# Designing a minibinder against a DUF4272 protein

Our target was a DUF4272 domain-containing protein from Myxococcota, possibly a single domain of the full protein. Its binding site spanned helices and loops, mixing charged side chains with small nonpolar patches.

Here is the target: MESKDAIDVARRCLCLELLLQRLGLETDTEDPAAVRDEVRRKWLARLGDLGLEPVILADERALLERPVGELSEDDLDDLHGRASGALVLLWALGRLEGPRPSFAAVEEMASIVGDHGLLGTGSIARANETVASASLRPEAELREALSAYGRTRGMAREPSEPEKIVAGVGAHHLEWILDREMAFDTAD

And here is the starting binder, 67 residues in three helices: MLSPAEYMEKKAEELMEIIAREDPELFEELLEEMEELEEEAEDEEEYIFDVYVAAKRFLKKLRRRQR

Co-folded model of the target and the binder:
Amino acid sequence: MESKDAIDVARRCLCLELLLQRLGLETDTEDPAAVRDEVRRKWLARLGDLGLEPVILADERALLERPVGELSEDDLDDLHGRASGALVLLWALGRLEGPRPSFAAVEEMASIVGDHGLLGTGSIARANETVASASLRPEAELREALSAYGRTRGMAREPSEPEKIVAGVGAHHLEWILDREMAFDTAD
Amino acid sequence: MLSPAEYMEKKAEELMEIIAREDPELFEELLEEMEELEEEAEDEEEYIFDVYVAAKRFLKKLRRRQR
């Protein structure tokens, strides 16, 4: 009944932050596609330097490997859902002030993760230092947030469908954190 | 016309000029980040990429502070 090491949570978070970067390459079309695809290749190449090769899931890596412009609508929805988990992990790591992330935070996730994420400006050394010094919020706070997400998921009529999805993501990530033996999986 | 690296370098310079003009304190933070990135980068292409990413992030920070 022990929680994950904060370092493992931080590495999982970095994987999700990279997925958010990948999603942004499809939505931020100001720059040419060739430039955005080079950015994709650079992030993919950094998995080793960030210590993420043993952490990243096969289907997460596959999303990073897909060239810009070749993701389906379903792939983009998948990326968005996965990336929203970064908010929960950042909150659990004490990087976000205030209460557990809600749908409001998801609507602003690119800016929130950009300001408070572990990936930062992309410095490998700083990201590795941040991971090494990671710490989790007290277990009681994590369990209260898990309970609150669970209550939201159980409400049939009050929360919107996006709020139920966010609560499900939140609950899954907190359940994973709170059980050292639980494997992270991509089941929705 | 421009290679991705040339584009990134030019774009970063454009963004840095905007940030420096509109929020000098934020620009000083970006310069500090760039010093660390330069020390870390294995070659010039990696540095150009790192600075481009940082400049885009700082421009977004600038725009949020203005709204």

Picture the site in three parts. The target's acidic E30 and D31, with V35 nearby, met the binder's first helix. The target's stretch from G120 to R126 met the second. The third helix reached across target V39, K42 and R46 and on to D115.

Nothing was assayed: the structures and all effects on binding were a model's predictions. In each round, a script made changes to the best design so far, which I'll call the template.

## Round 1: P4L and Y7L

We began with two leucines in the first helix. Binder P4 had rested against target V35 and E38, while binder Y7 had hydrogen-bonded to target D31 and covered P32 and V35.

Following P4L and Y7L, predicted binding was sharply reduced, and the template stood. L4 kept proline's partners, but L7 made no steady contact, and binder K11 lost its salt bridge to target E30. The helix may have sat less well, though this round could not separate the two changes.

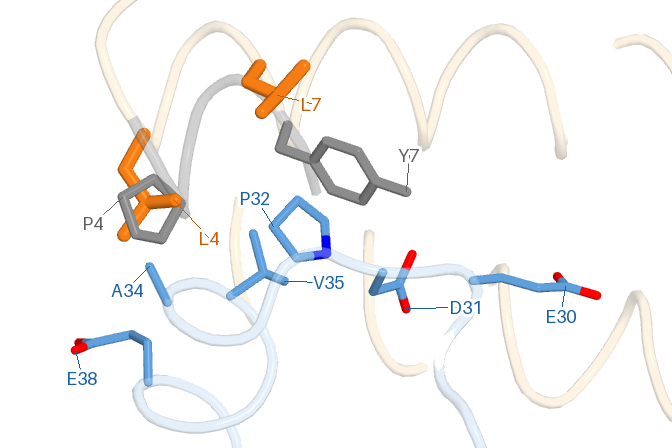
P4L and Y7L near target D31, V35 and E38, with old side chains in gray, new ones in orange and target residues in blue. These views use one predicted model apiece and draw its polar contacts as dashes; only those that persist from model to model count as bonds in the text.

## Round 2: E33Y

In the second helix, binder E33 had hydrogen-bonded to target T121 and formed a salt bridge with R126.

E33Y yielded a binder predicted to be about equivalent to the template, and was not kept. Tyrosine lay against target T121 and bonded to the backbone of T121 and G122, perhaps compensating for the lost charge pair.

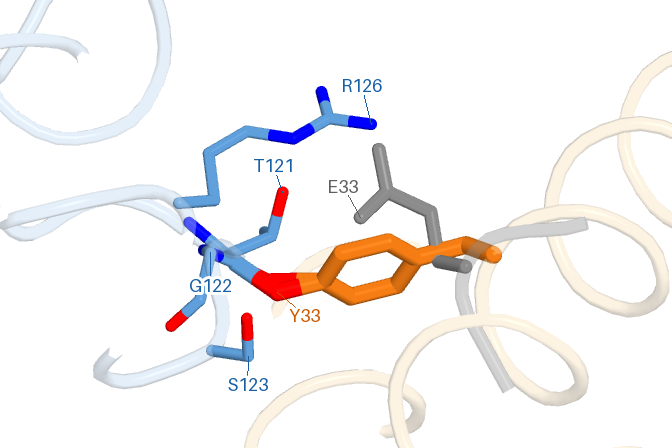
E33Y beside target T121, G122 and R126.

## Round 3: Y7F and R64Q

Y7F removed the hydroxyl that had bonded to target D31. R64Q replaced a third-helix arginine that had touched target S111 and paired with D115.

With both changes, computed binding was flat, so the template stayed. F7 retained the ring's contacts with target D31, P32 and V35, and Q64 hydrogen-bonded to target S111. Neither the hydroxyl nor that salt bridge appeared essential.

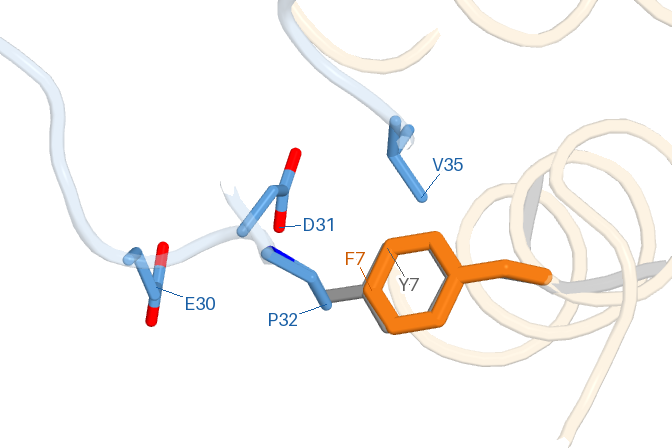
Y7F beside target D31, P32 and V35.

## Round 4: E33D and D50H

Two binder acids changed here. E33 had paired with target R126, and D50, in the third helix, with target R46.

Following E33D and D50H, modelled binding was essentially unaltered, and neither was retained. The shorter D33 still reached target R126, while H50 hydrogen-bonded to target R46 and the T121 backbone and touched G122. This looked like an even exchange of polar interactions.

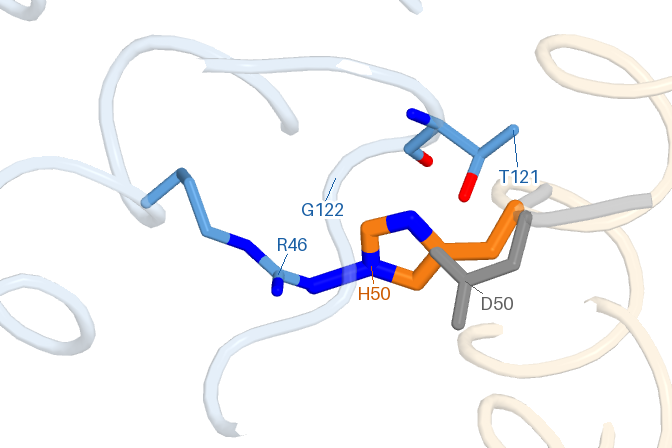
D50H with target R46, T121 and G122.

## Round 5: Y7L

Y7L returned alone, removing the ring that had lain over target D31, P32 and V35.

It yielded a binder expected to match the template, which stayed in place. Of those three partners, leucine reached only V35. The large loss in round 1 therefore probably involved P4L, by itself or in combination with Y7L.

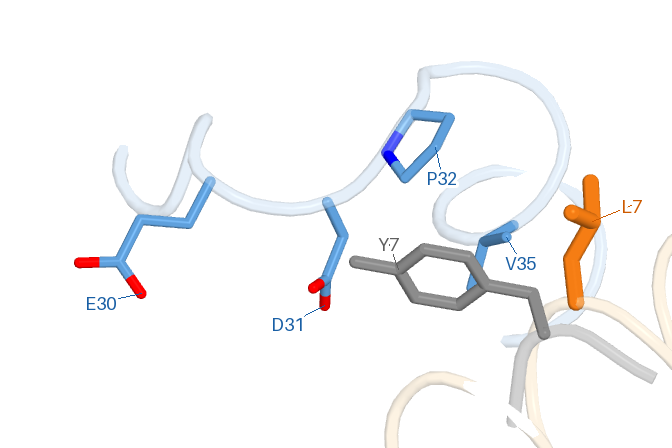
Y7L near target D31, P32 and V35.

## Round 6: E45D and R64Y

At opposite ends of the third helix, binder E45 had paired with target K42 while sitting near the like-charged E38, and binder R64 had met target S111 and D115.

With E45D and R64Y, predicted binding was level with the template, and both were dropped. D45 only grazed target K42, and Y64 leaned on target S111. Less repulsion may have offset the lost salt bridges, or those bridges contributed little.

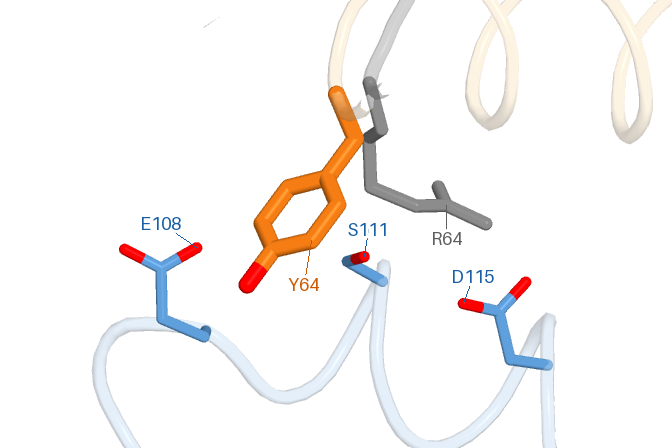
R64Y near target S111 and D115.

## Round 7: E33L

Leucine now replaced binder E33, the glutamate that had bonded to target T121 and paired with R126.

Following E33L, predicted binding was enhanced, and this design became the template. L33 nestled against the same two residues, although binder E40 lost some contact with target S123 and I124. Why might leucine suit polar neighbors? Threonine carries a methyl group and arginine a hydrocarbon stem, and leucine plausibly covered these better than the acids or tyrosine had.

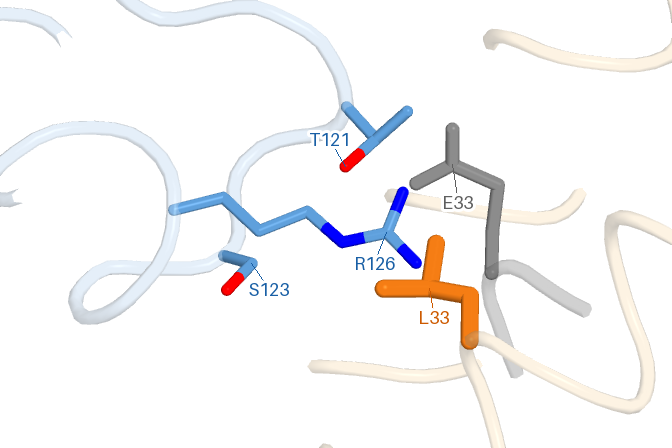
E33L with target T121, S123 and R126.

## Round 8: Y52E

In the third helix, binder Y52 had hydrogen-bonded to target D31.

Y52E yielded a far looser binder in the prediction and was discarded. The glutamate placed a negative charge beside target D31, so repulsion was a likely cause, perhaps compounded by losing the ring.

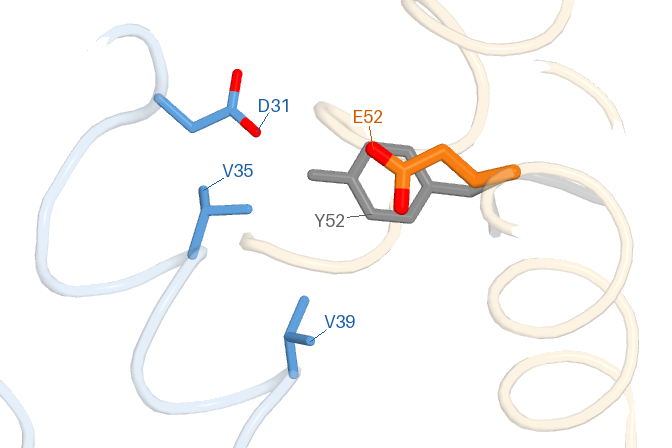
Y52E near target D31, V35 and V39.

## Round 9: F49I

Binder F49 had spread its ring across target V39, K42, W43 and R46.

F49I left computed binding flat against the template and was not adopted in this round. Isoleucine touched only target K42, while binder E36 gained contacts with target S123 and R126. Adjustments elsewhere may have made up for the smaller side chain.

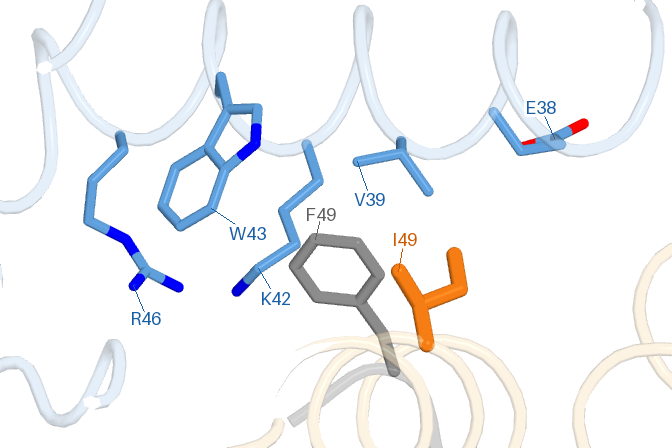
F49I among target V39, K42, W43 and R46.

## Round 10: Y7R and L33Y

Binder Y7, which had covered target D31, P32 and V35, became arginine. Binder L33, which had lain against target T121 and R126, became tyrosine.

Following these changes, modelled binding was greatly reduced, and the template held. R7 found no stable partner despite the nearby acids, and binder P4 and M8 lost touch with target V35. Y33 bonded to the target backbone from G120 to G122. Packing seemed to suffer on both helices, so I can't blame either change alone.

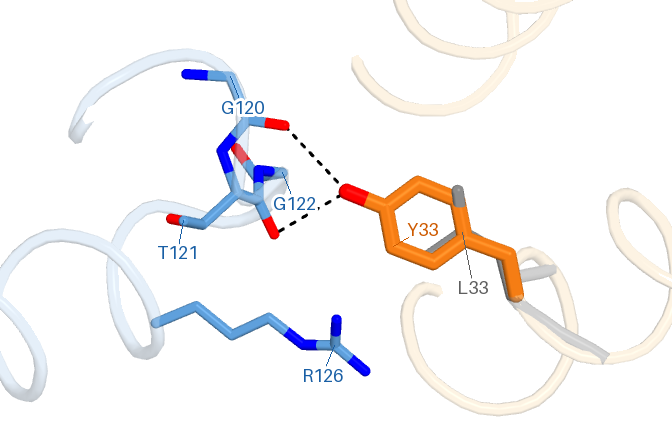
L33Y near target G120, T121, G122 and R126, with the old binder superimposed on the new pose.

## Round 11: P4Y

Near the start of the first helix, binder P4 had sat against target V35 and E38.

P4Y yielded a binder predicted to be looser, so proline stayed. Tyrosine kept both partners and added target A34, but binder M8 lost target V35. As with leucine in round 1, a larger residue may have disturbed the seating that compact, rigid proline allowed.

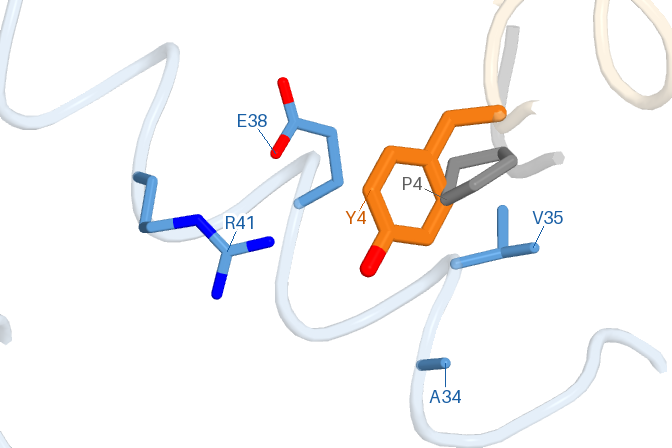
P4Y beside target A34, V35 and E38.

## Round 12: K60Q and R64Y

Two third-helix positive charges were removed together. Binder K60 had paired with target D28, and binder R64 with target D115.

With K60Q and R64Y, expected binding was flat, and the template was unchanged. Q60 brushed target A110 and S111, and Y64 rested on that same serine. These salt bridges probably added little, as often happens where water competes for the charges.

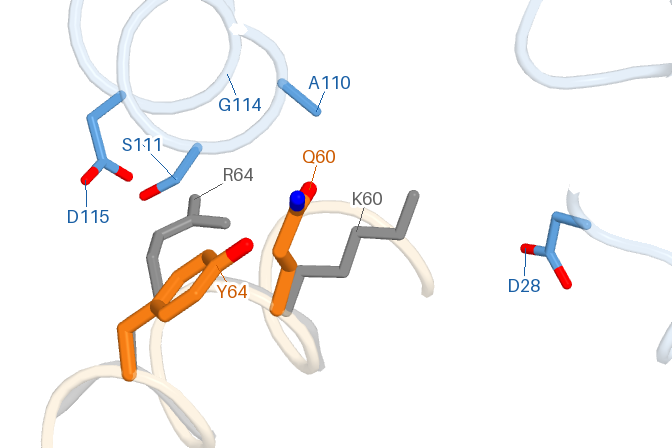
K60Q and R64Y near target D28, S111 and D115.

## Round 13: Y52D

Aspartate now replaced binder Y52, the hydrogen-bond partner of target D31.

Following Y52D, predicted binding was severely reduced, and the change was rejected. The binder could not be placed reliably, so there were no new contacts to interpret. The result did fit round 8, suggesting that an acid was unwelcome here.

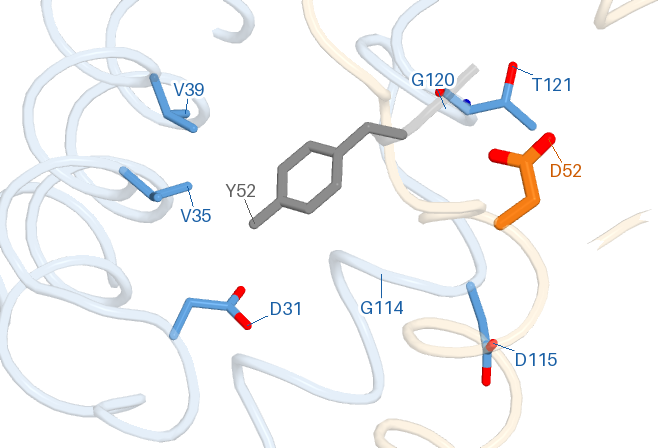
Y52D superimposed on the earlier design's pose, near target D31, V35 and V39.

## Round 14: K11H and R57S

Binder K11, in the first helix, had bridged target E30 and D31. Binder R57, in the third, had hydrogen-bonded to target Q21 and the G120 backbone while lying along T121.

K11H and R57S yielded a binder computed to be on par with the template, and neither was kept. H11 scarcely reached target D31, and S57 only skimmed target T121. The contacts did not explain why losing so much cost so little.

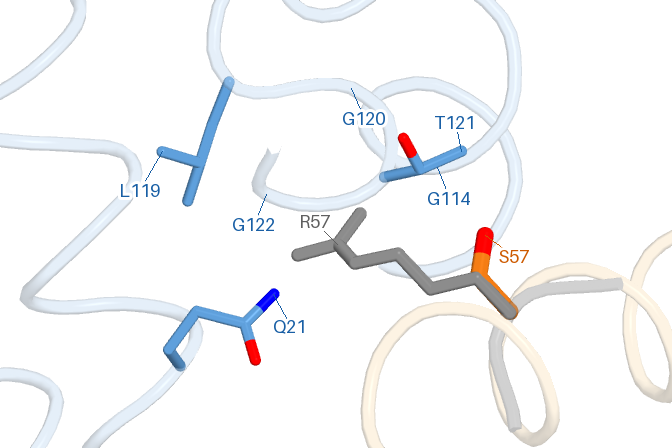
R57S near target Q21, G120 and T121.

## Round 15: F49I and V53T

These changes sat one turn apart in the third helix. Binder F49 had covered target V39, K42, W43 and R46, and binder V53 had also touched that tryptophan.

With F49I and V53T, predicted binding went up, and both entered the template. I49 settled against target E38, V39 and K42, T53 lightly touched target V39, and binder E40 regained contacts with target S123 and I124. Since F49I alone had been neutral, V53T apparently mattered, independently or together with it. The pair may have let the helices seat more comfortably.

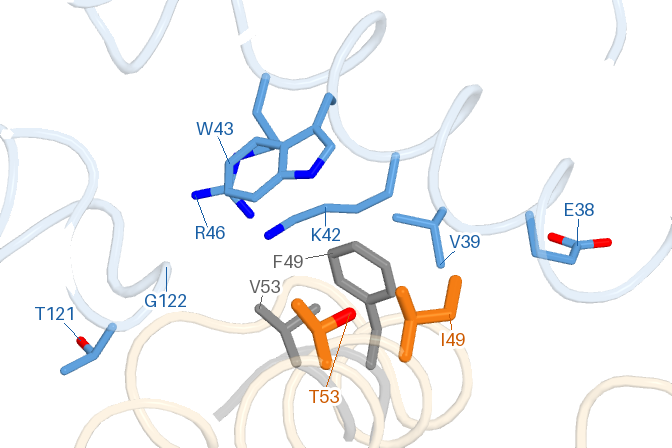
F49I and V53T among target E38, V39, K42 and W43.

## Round 16: E42K and Y52F

Binder E42, in a loop, had touched target R46 near the like-charged D49. Binder Y52 had bonded to target D31 and, in this template, also lain against V35 and V39.

Following E42K and Y52F, modelled binding was about the same, so neither was carried forward. K42 paired with target D49, while F52 kept both target valines but lost D31. A gain may have canceled a loss, or the ring may have mattered more than its hydroxyl.

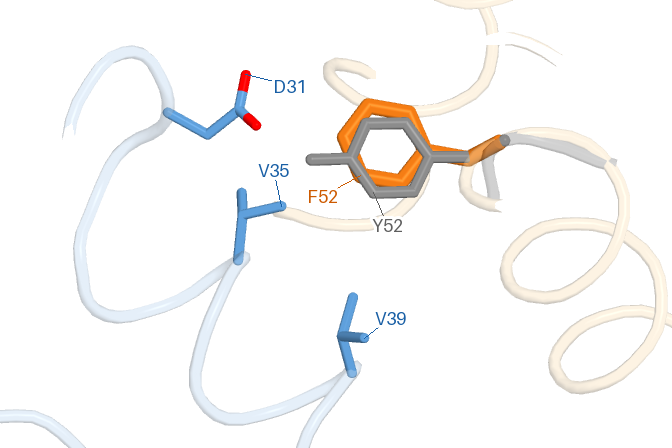
Y52F beside target D31, V35 and V39.

## What this target wants from a binder

The best design came from round 15. It carried E33L, F49I and V53T, and was predicted to bind far better than the start, with a confidently modelled interface.

Here is its sequence: MLSPAEYMEKKAEELMEIIAREDPELFEELLELMEELEEEAEDEEEYIIDVYTAAKRFLKKLRRRQR

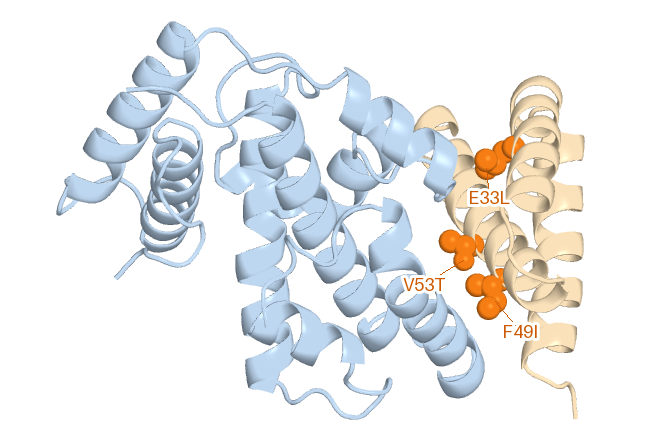
The final complex, with the target pale blue, the binder pale orange and the side chains changed by E33L, F49I and V53T as orange spheres.

So what did the predictions favor? On the binder's second helix, they favored leucine at 33 against target T121 and R126, alongside binder E36 pairing with that arginine and binder E40 bonding to target S123 and the adjoining backbone. On the third, they favored I49 together with T53 near target V39, and an aromatic ring at 52 over target V35 and V39. On the first, they favored compact P4, which joined Y7 and M8 around target V35. Binder position 7 also tolerated phenylalanine or leucine.

The salt bridges from binder positions 11, 45, 60 and 64 looked negotiable. The predictions argued against a larger residue at 4, against combining Y7R with L33Y, and most clearly against an acid at 52, beside the target's D31.